Side-chain requirements of a minibinder against a DUF1801 domain-containing protein

A protein surface that mixes charged, polar and aromatic groups poses a difficult chemical problem, since a partner must cover its nonpolar area while compensating every polar group it strips of water. The site considered here, on a DUF1801 domain-containing protein from Rhodobacterales, presented such a mixture, mostly on strands and loops. The binder was a helical minibinder of 83 residues.

Target sequence: MRTLIKSVAQADPTIGSVREERAWGQPSFRTPHKGIGTAVRLGRSKSGIPHLYVHCQTTLIADFRAKWGDDFAYDGNRGLAVTDPNDPRIADFIHSVLSYRLR

Starting binder sequence: SMEARDIFNAVEDAFYGVHMMLEEGALTRRTARRLRRRLRRAARARHDRDPRRARRLLRRLRRLHRRLEAQQRAHRAREAAAQ

The two are predicted to dock like this:
């Protein structure tokens, strides 16, 4: 997931890069310029399933759910389960996070 | 404003941490409710046009974040020692 997040940022020149930090014991990624995107965090559910976590006040999960419905599993308005990181819709979700404030 | 975006991000970072700490048992439900109320008030105050008040709020939120992270680390260390 870390490599995918960085590659998504590099593929779009308006994003360019991400800053990786640890927050709450988890890898966290955000655009260096706060007017471009919002943060995404790498974590696991209680059952150990890898997730992408975002701010619960964004529309990111709701918008993704509106497109894909039950093709994916969600944690409220903050989490997207990742069972296949090679699914291009995961990269598309990451792109929407990293460009969130450009919309 | 730039201050409003910084406050929004700081509030959301803290909300995320409170959620995790509650699930881990590092916070009680009562303490988590109190912190979430404080964070919702701070989120509403991000629309304050006075940049000095906004910067003070942001500094308070960042101090809160650091304190909670330290508490989480201490909690995790105690849990690891008990295993």

All structures and effects on binding were computational predictions, and none was measured. Each mutant was made from the best design available at that point, termed the parent, and all changes refer to the binder.

1. Benchmarked against the starting design, the F8L+Y16K+E69R mutant ranked far lower for predicted binding. It could not be placed reliably on the target. In the parent, Phe8 lay against target Arg101, Tyr16 against target Trp24, Gln26, Arg41 and Tyr53, and Glu69 hydrogen-bonded to the target's Trp24 backbone. A lysine near target Arg41 may have been repelled, although its effect was not isolated.

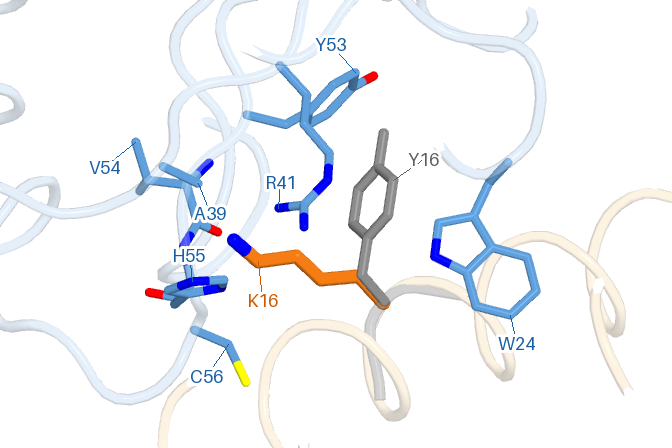
Y16K laid onto the parent's pose near target Trp24, Arg41 and Tyr53, with the old side chain gray, the new one orange and target residues blue. The close-ups each come from a single predicted structure, whose polar contacts are dashed; some don't hold up in repeat predictions, and the text doesn't count them.

2. Introducing N9W+E12I+E69M greatly lowered predicted affinity and left no dependable binding mode. The parent's Asn9 had hydrogen-bonded to target Arg101, and its Glu12 had rested on target His55. Together with Glu69, these polar residues gave way to hydrophobic ones, which presumably could not satisfy the target's hydrogen-bond donors.

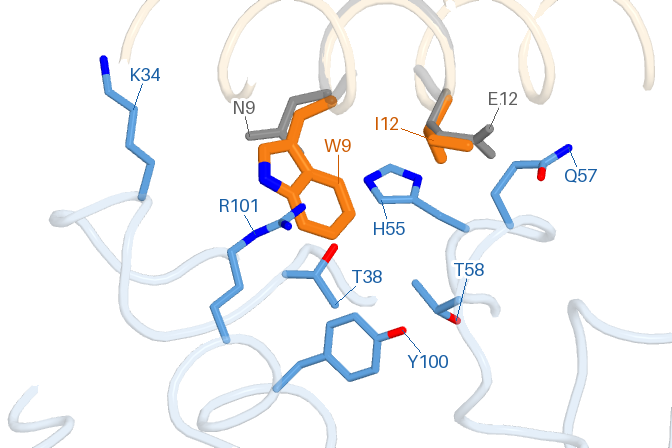
E12I and N9W laid onto the parent's pose, with target Lys34, His55 and Arg101.

3. The R5H+N9D+Y16E mutant was predicted to gain a great deal of affinity, and it became the parent. Binder Asp9 formed salt bridges with target Arg30 and Arg101, while Glu16 traded the tyrosine's broad packing for a salt bridge with target Arg41 and a hydrogen bond to target His55. Binder His5 met target Lys34 and Arg101, whereas the arginine had touched target Gly35. A more acidic first helix probably complemented this basic surface, but no single change could be credited.

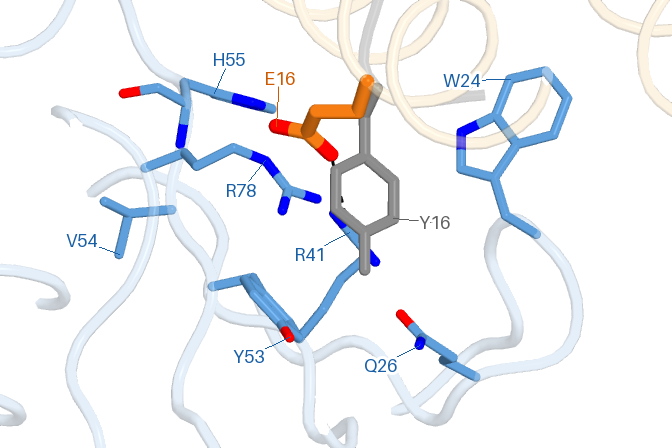
Y16E among target Trp24, Arg41, His55 and Arg78.

4. Within the binder, D9Y+D13Y+E23D sharply decreased computed affinity. The modelled complex was too uncertain to yield contacts. The tyrosines removed the carboxylates through which binder Asp9 and Asp13 had paired with target Arg30, and Asp9 also with target Arg101. Lost charge and added bulk were plausible causes, though shortening binder Glu23, which had touched target Lys46, may have contributed.

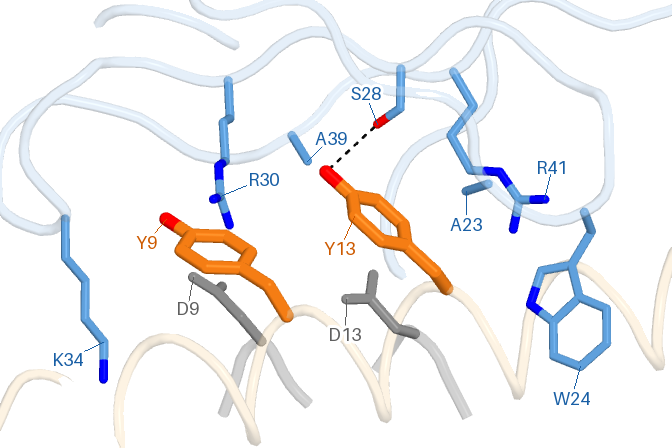
D13Y and D9Y beside target Trp24, Arg30 and Lys34.

5. The binder bearing E16D+M20F+H65Q was expected to stick far less well than the parent. Binder Asp16 preserved the links to target Arg41 and His55, and Gln65 still met target Trp24. Binder residue 20, however, left Trp24 for target Tyr53, while its neighbour Met21 moved against the tryptophan. This rearrangement suggested a less favourable seating of the first helix.

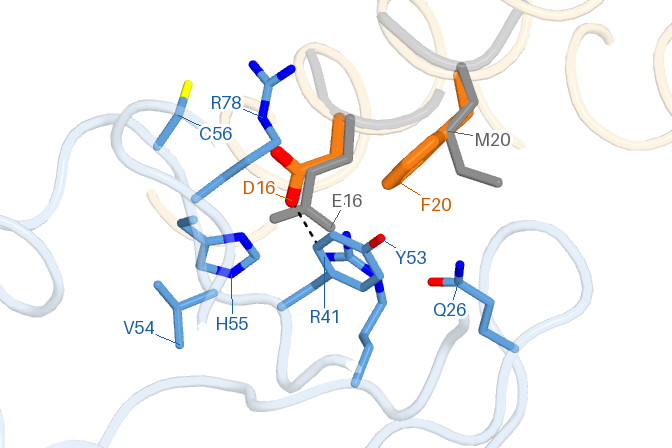
E16D and M20F with target Arg41, Tyr53 and His55.

6. The A14F+F15G+E69N combination seemed to hurt predicted binding severely, and no credible pose emerged. In the parent, Ala14 and Phe15 had only grazed target Trp24 and Gln57, respectively, whereas Glu69 had covered Trp24 and bonded to its backbone. Extra bulk at position 14, flexibility at 15 or shorter reach at 69 could each have been responsible.

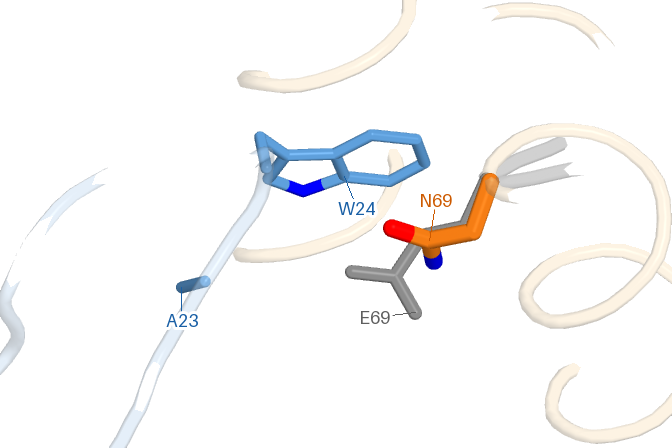
E69N next to target Ala23 and Trp24.

7. Compared with the parent, the D6H+E12M+Q72S mutant ranked far lower for modelled binding. Binder His6 lacked the aspartate's salt bridge to target Lys34. Binder Met12 still lay against target His55 and Gln57 but forfeited the glutamate's hydrogen bonds to target Cys56 and Gln57, while Ser72 stayed on target Trp24. New salt bridges elsewhere apparently failed to offset these polar losses.

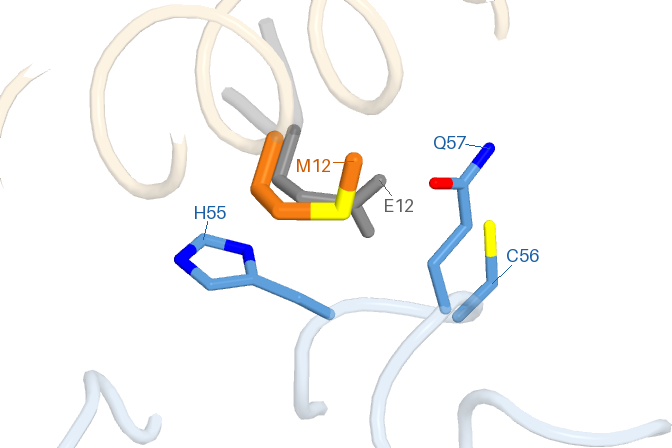
E12M alongside target His55, Cys56 and Gln57.

8. Introducing F15G alone raised predicted affinity, and the change was carried forward. Binder Phe15 had merely brushed target Gln57, and the glycine made no persistent contact. Binder Glu69 also lost its hydrogen bond to the target's Trp24 backbone, so the contacts did not explain the gain. The result did suggest that mutant 6 had suffered from A14F, E69N or the combination, rather than from glycine alone.

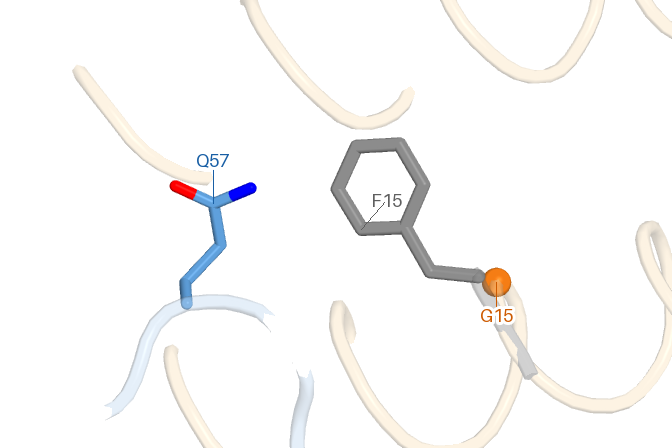
F15G opposite target Gln57.

9. The D6E+F8L+A43R mutant was predicted to gain affinity and replaced the parent. Binder Glu6 maintained the salt bridge with target Lys34, and Leu8 settled on target Arg101, whereas the phenylalanine had contacted target His55, Gln57 and Thr58. On the binder's second helix, Arg43 reached target Gln57 with a hydrogen bond unavailable to alanine. Target Arg101 also switched its salt bridge from binder Asp9 to Glu12. Any of these adjustments might have supplied the benefit.

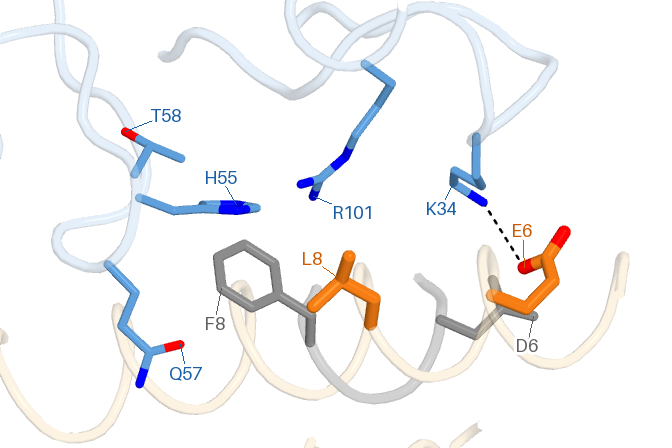
F8L and D6E with target Lys34, Gln57, Thr58 and Arg101.

10. Within the binder, D13F+L68A+Q72M greatly decreased expected affinity, leaving its position on the target unresolved. The parent's Asp13 had hydrogen-bonded to target Trp24 and His55 and paired with target Arg30, while Leu68 and Gln72 on its third helix lay against Trp24. Phenylalanine may have crowded this polar junction, and alanine probably offered the indole ring less cover.

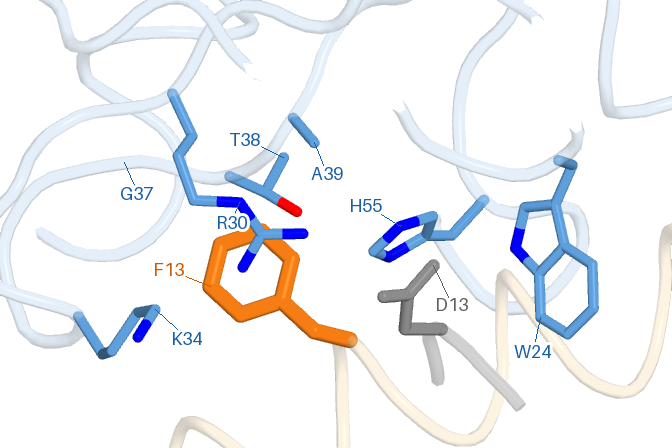
D13F laid onto the parent's pose, near target Trp24, Arg30 and His55.

11. The binder bearing L8Y was predicted to hold the target much more weakly than the parent. Tyrosine still contacted target Arg101, which regained its salt bridge to binder Asp9. However, Asp9 no longer rested on target Lys34, and binder Asp13 lost a hydrogen bond to target Trp24 and its packing with target His55. The larger ring thus appeared to disturb contacts further along the helix.

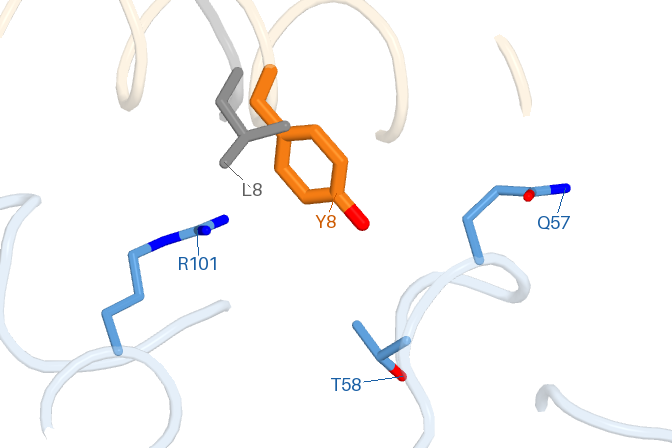
L8Y beside target Gln57, Thr58 and Arg101.

12. The H5Y+E6D+E16F combination appeared to harm computed binding greatly. Binder Tyr5 and Asp6 reproduced their predecessors' contacts around target Lys34. Binder Phe16 lay among target Trp24, Arg41 and Tyr53, but surrendered the glutamate's salt bridges with target Arg41 and Arg78 and its hydrogen bond to the target's Cys56 backbone. Aromatic packing was probably a poor substitute for that network.

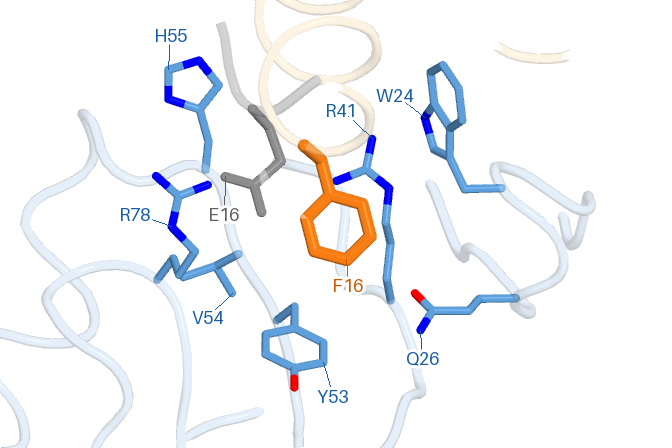
E16F among target Trp24, Arg41, Tyr53 and Arg78.

13. Set against the parent, the G15V mutant ranked far lower for predicted binding. Valine, like glycine, only skirted target Cys56 and Gln57, yet binder His5 lost contact with target Gly35, Glu6 its salt bridge to target Lys34, and Asp13 a hydrogen bond to target Trp24. Since phenylalanine had also been inferior to glycine, a bulky side chain here may have hindered the helix's approach to this loop.

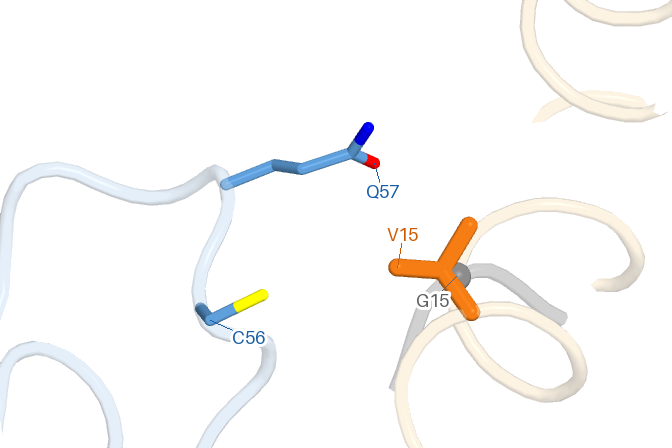
G15V facing target Cys56 and Gln57.

14. Introducing D13N+A14I+T31E raised modelled affinity, and all three changes were retained. Binder Asn13 kept the hydrogen bonds to target Trp24 and the packing with target His55, but gave up the hydrogen bond to His55 and the salt bridge with target Arg30. Binder Ile14, like alanine, scarcely reached Trp24, and residue 31 had no lasting target contact before or after. The contacts left the gain unexplained, but a charge at position 13 was evidently dispensable in this setting.

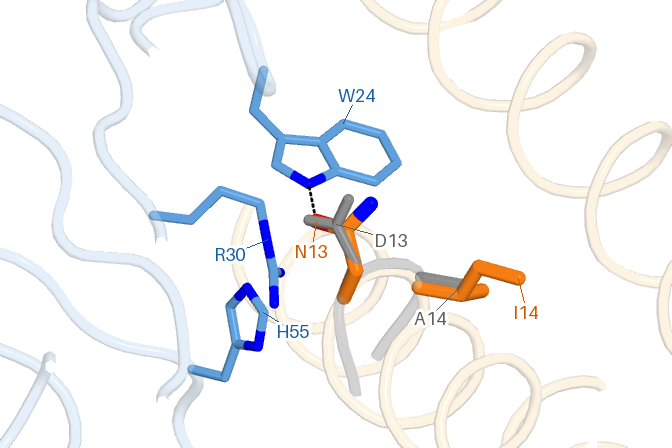
D13N and A14I with target Trp24, Arg30 and His55.

15. The E16Y mutant was expected to lose much of the parent's affinity. The restored tyrosine recovered its original contacts with target Trp24, Gln26, Arg41 and Tyr53, at the expense of the salt bridges to target Arg41 and Arg78 and the bond to the target's Cys56 backbone. This single change isolated the value of binder Glu16 and implied that it had contributed to the gain in mutant 3.

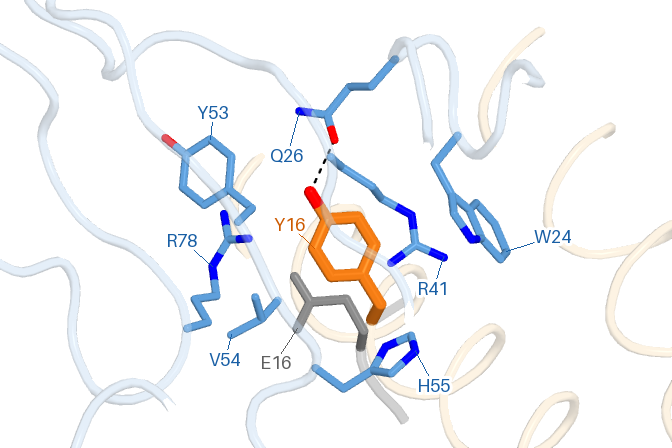
E16Y among target Gln26, Arg41, Tyr53 and Arg78.

16. Within the binder, H5Y+E6D+E16Y steeply decreased predicted affinity. Binder positions 5 and 6 held their contacts, while Tyr16 again exchanged salt bridges for aromatic packing and a hydrogen bond to target Gln26. Binder Arg62 also came near the like-charged target Lys34. Given mutant 15, removal of the glutamate was probably sufficient to account for the decline.

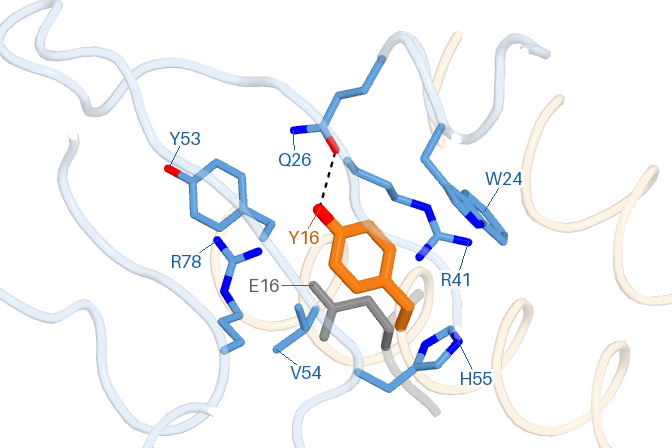
E16Y in the triple mutant, with target Trp24, Gln26 and Arg41.

17. The binder bearing I14Q+E69N+R76K was computed to adhere far less well than the parent. Binder Gln14 remained marginal to the interface, but neither Asn69 nor Lys76 reproduced the hydrogen bonds that glutamate and arginine had made to the target's Trp24 backbone. Their shorter reach may have loosened the third helix's hold, despite a renewed bond between binder Arg43 and target Gln57.

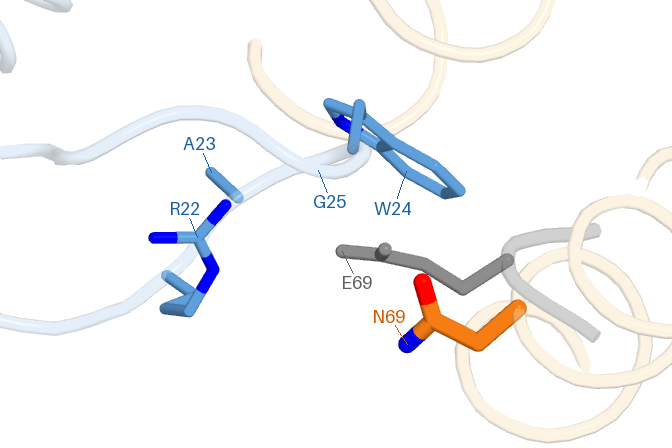
E69N near target Arg22, Ala23, Trp24 and Gly25.

18. The E16N change seemed to hurt predicted binding badly. Binder Asn16 hydrogen-bonded to target Arg41 but lacked the glutamate's salt bridges to target Arg41 and Arg78 and its contacts with target His55 and Cys56. Polarity alone therefore appeared insufficient at a position where charge, length or both mattered.

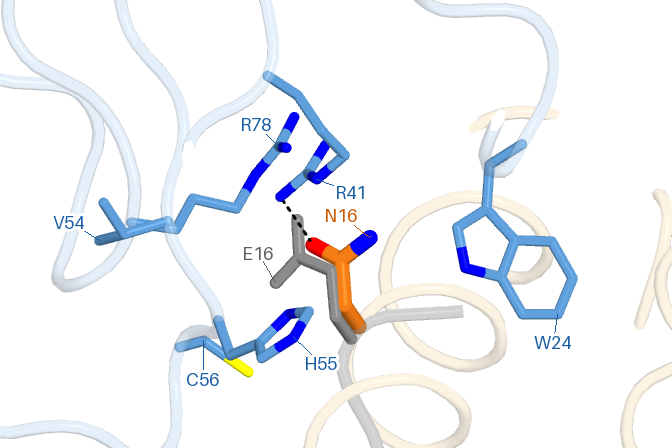
E16N with target Arg41, His55, Cys56 and Arg78.

The best design overall was mutant 14, which carried R5H+D6E+F8L+N9D+D13N+A14I+F15G+Y16E+T31E+A43R relative to the start. It ranked far above the starting design for predicted binding, and its interface was modelled with confidence.

Final binder sequence: SMEAHEILDAVENIGEGVHMMLEEGALTRREARRLRRRLRRARRARHDRDPRRARRLLRRLRRLHRRLEAQQRAHRAREAAAQ

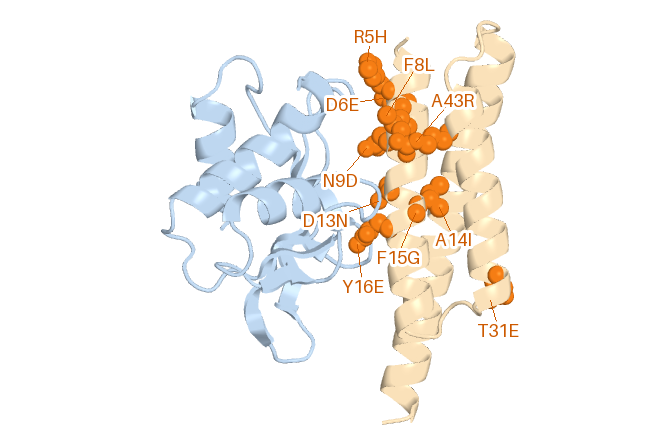
The whole final complex, with the target pale blue, the binder pale orange and side chains that differ from the start as orange spheres.

Taken together, the predictions favoured a binder whose first helix presented carboxylates to the target's basic residues. The clearest case was Glu16, which bridged target Arg41 and Arg78 and could not be replaced by tyrosine or asparagine. Binder Glu6 paired with target Lys34, Asp9 with target Arg30 and Lys34, and Glu12 with target Arg101, although these positions were varied only in combination. Between these charges, the predictions preferred leucine to tyrosine at position 8, glycine to valine or phenylalanine at 15, and designs with a small hydrogen-bonding residue at 13.

The favoured designs also surrounded target Trp24 with binder Met20, His65, Leu68 and Gln72, while the long polar side chains of binder Glu69 and Arg76 held its backbone. The changes most clearly to be avoided were loss of the glutamate at 16 and added bulk at 8 or 15. On the weaker evidence of combined changes, the predictions also disfavoured aromatic residues at 9 or 13, hydrophobic residues at 12, and shorter side chains at 69 and 76.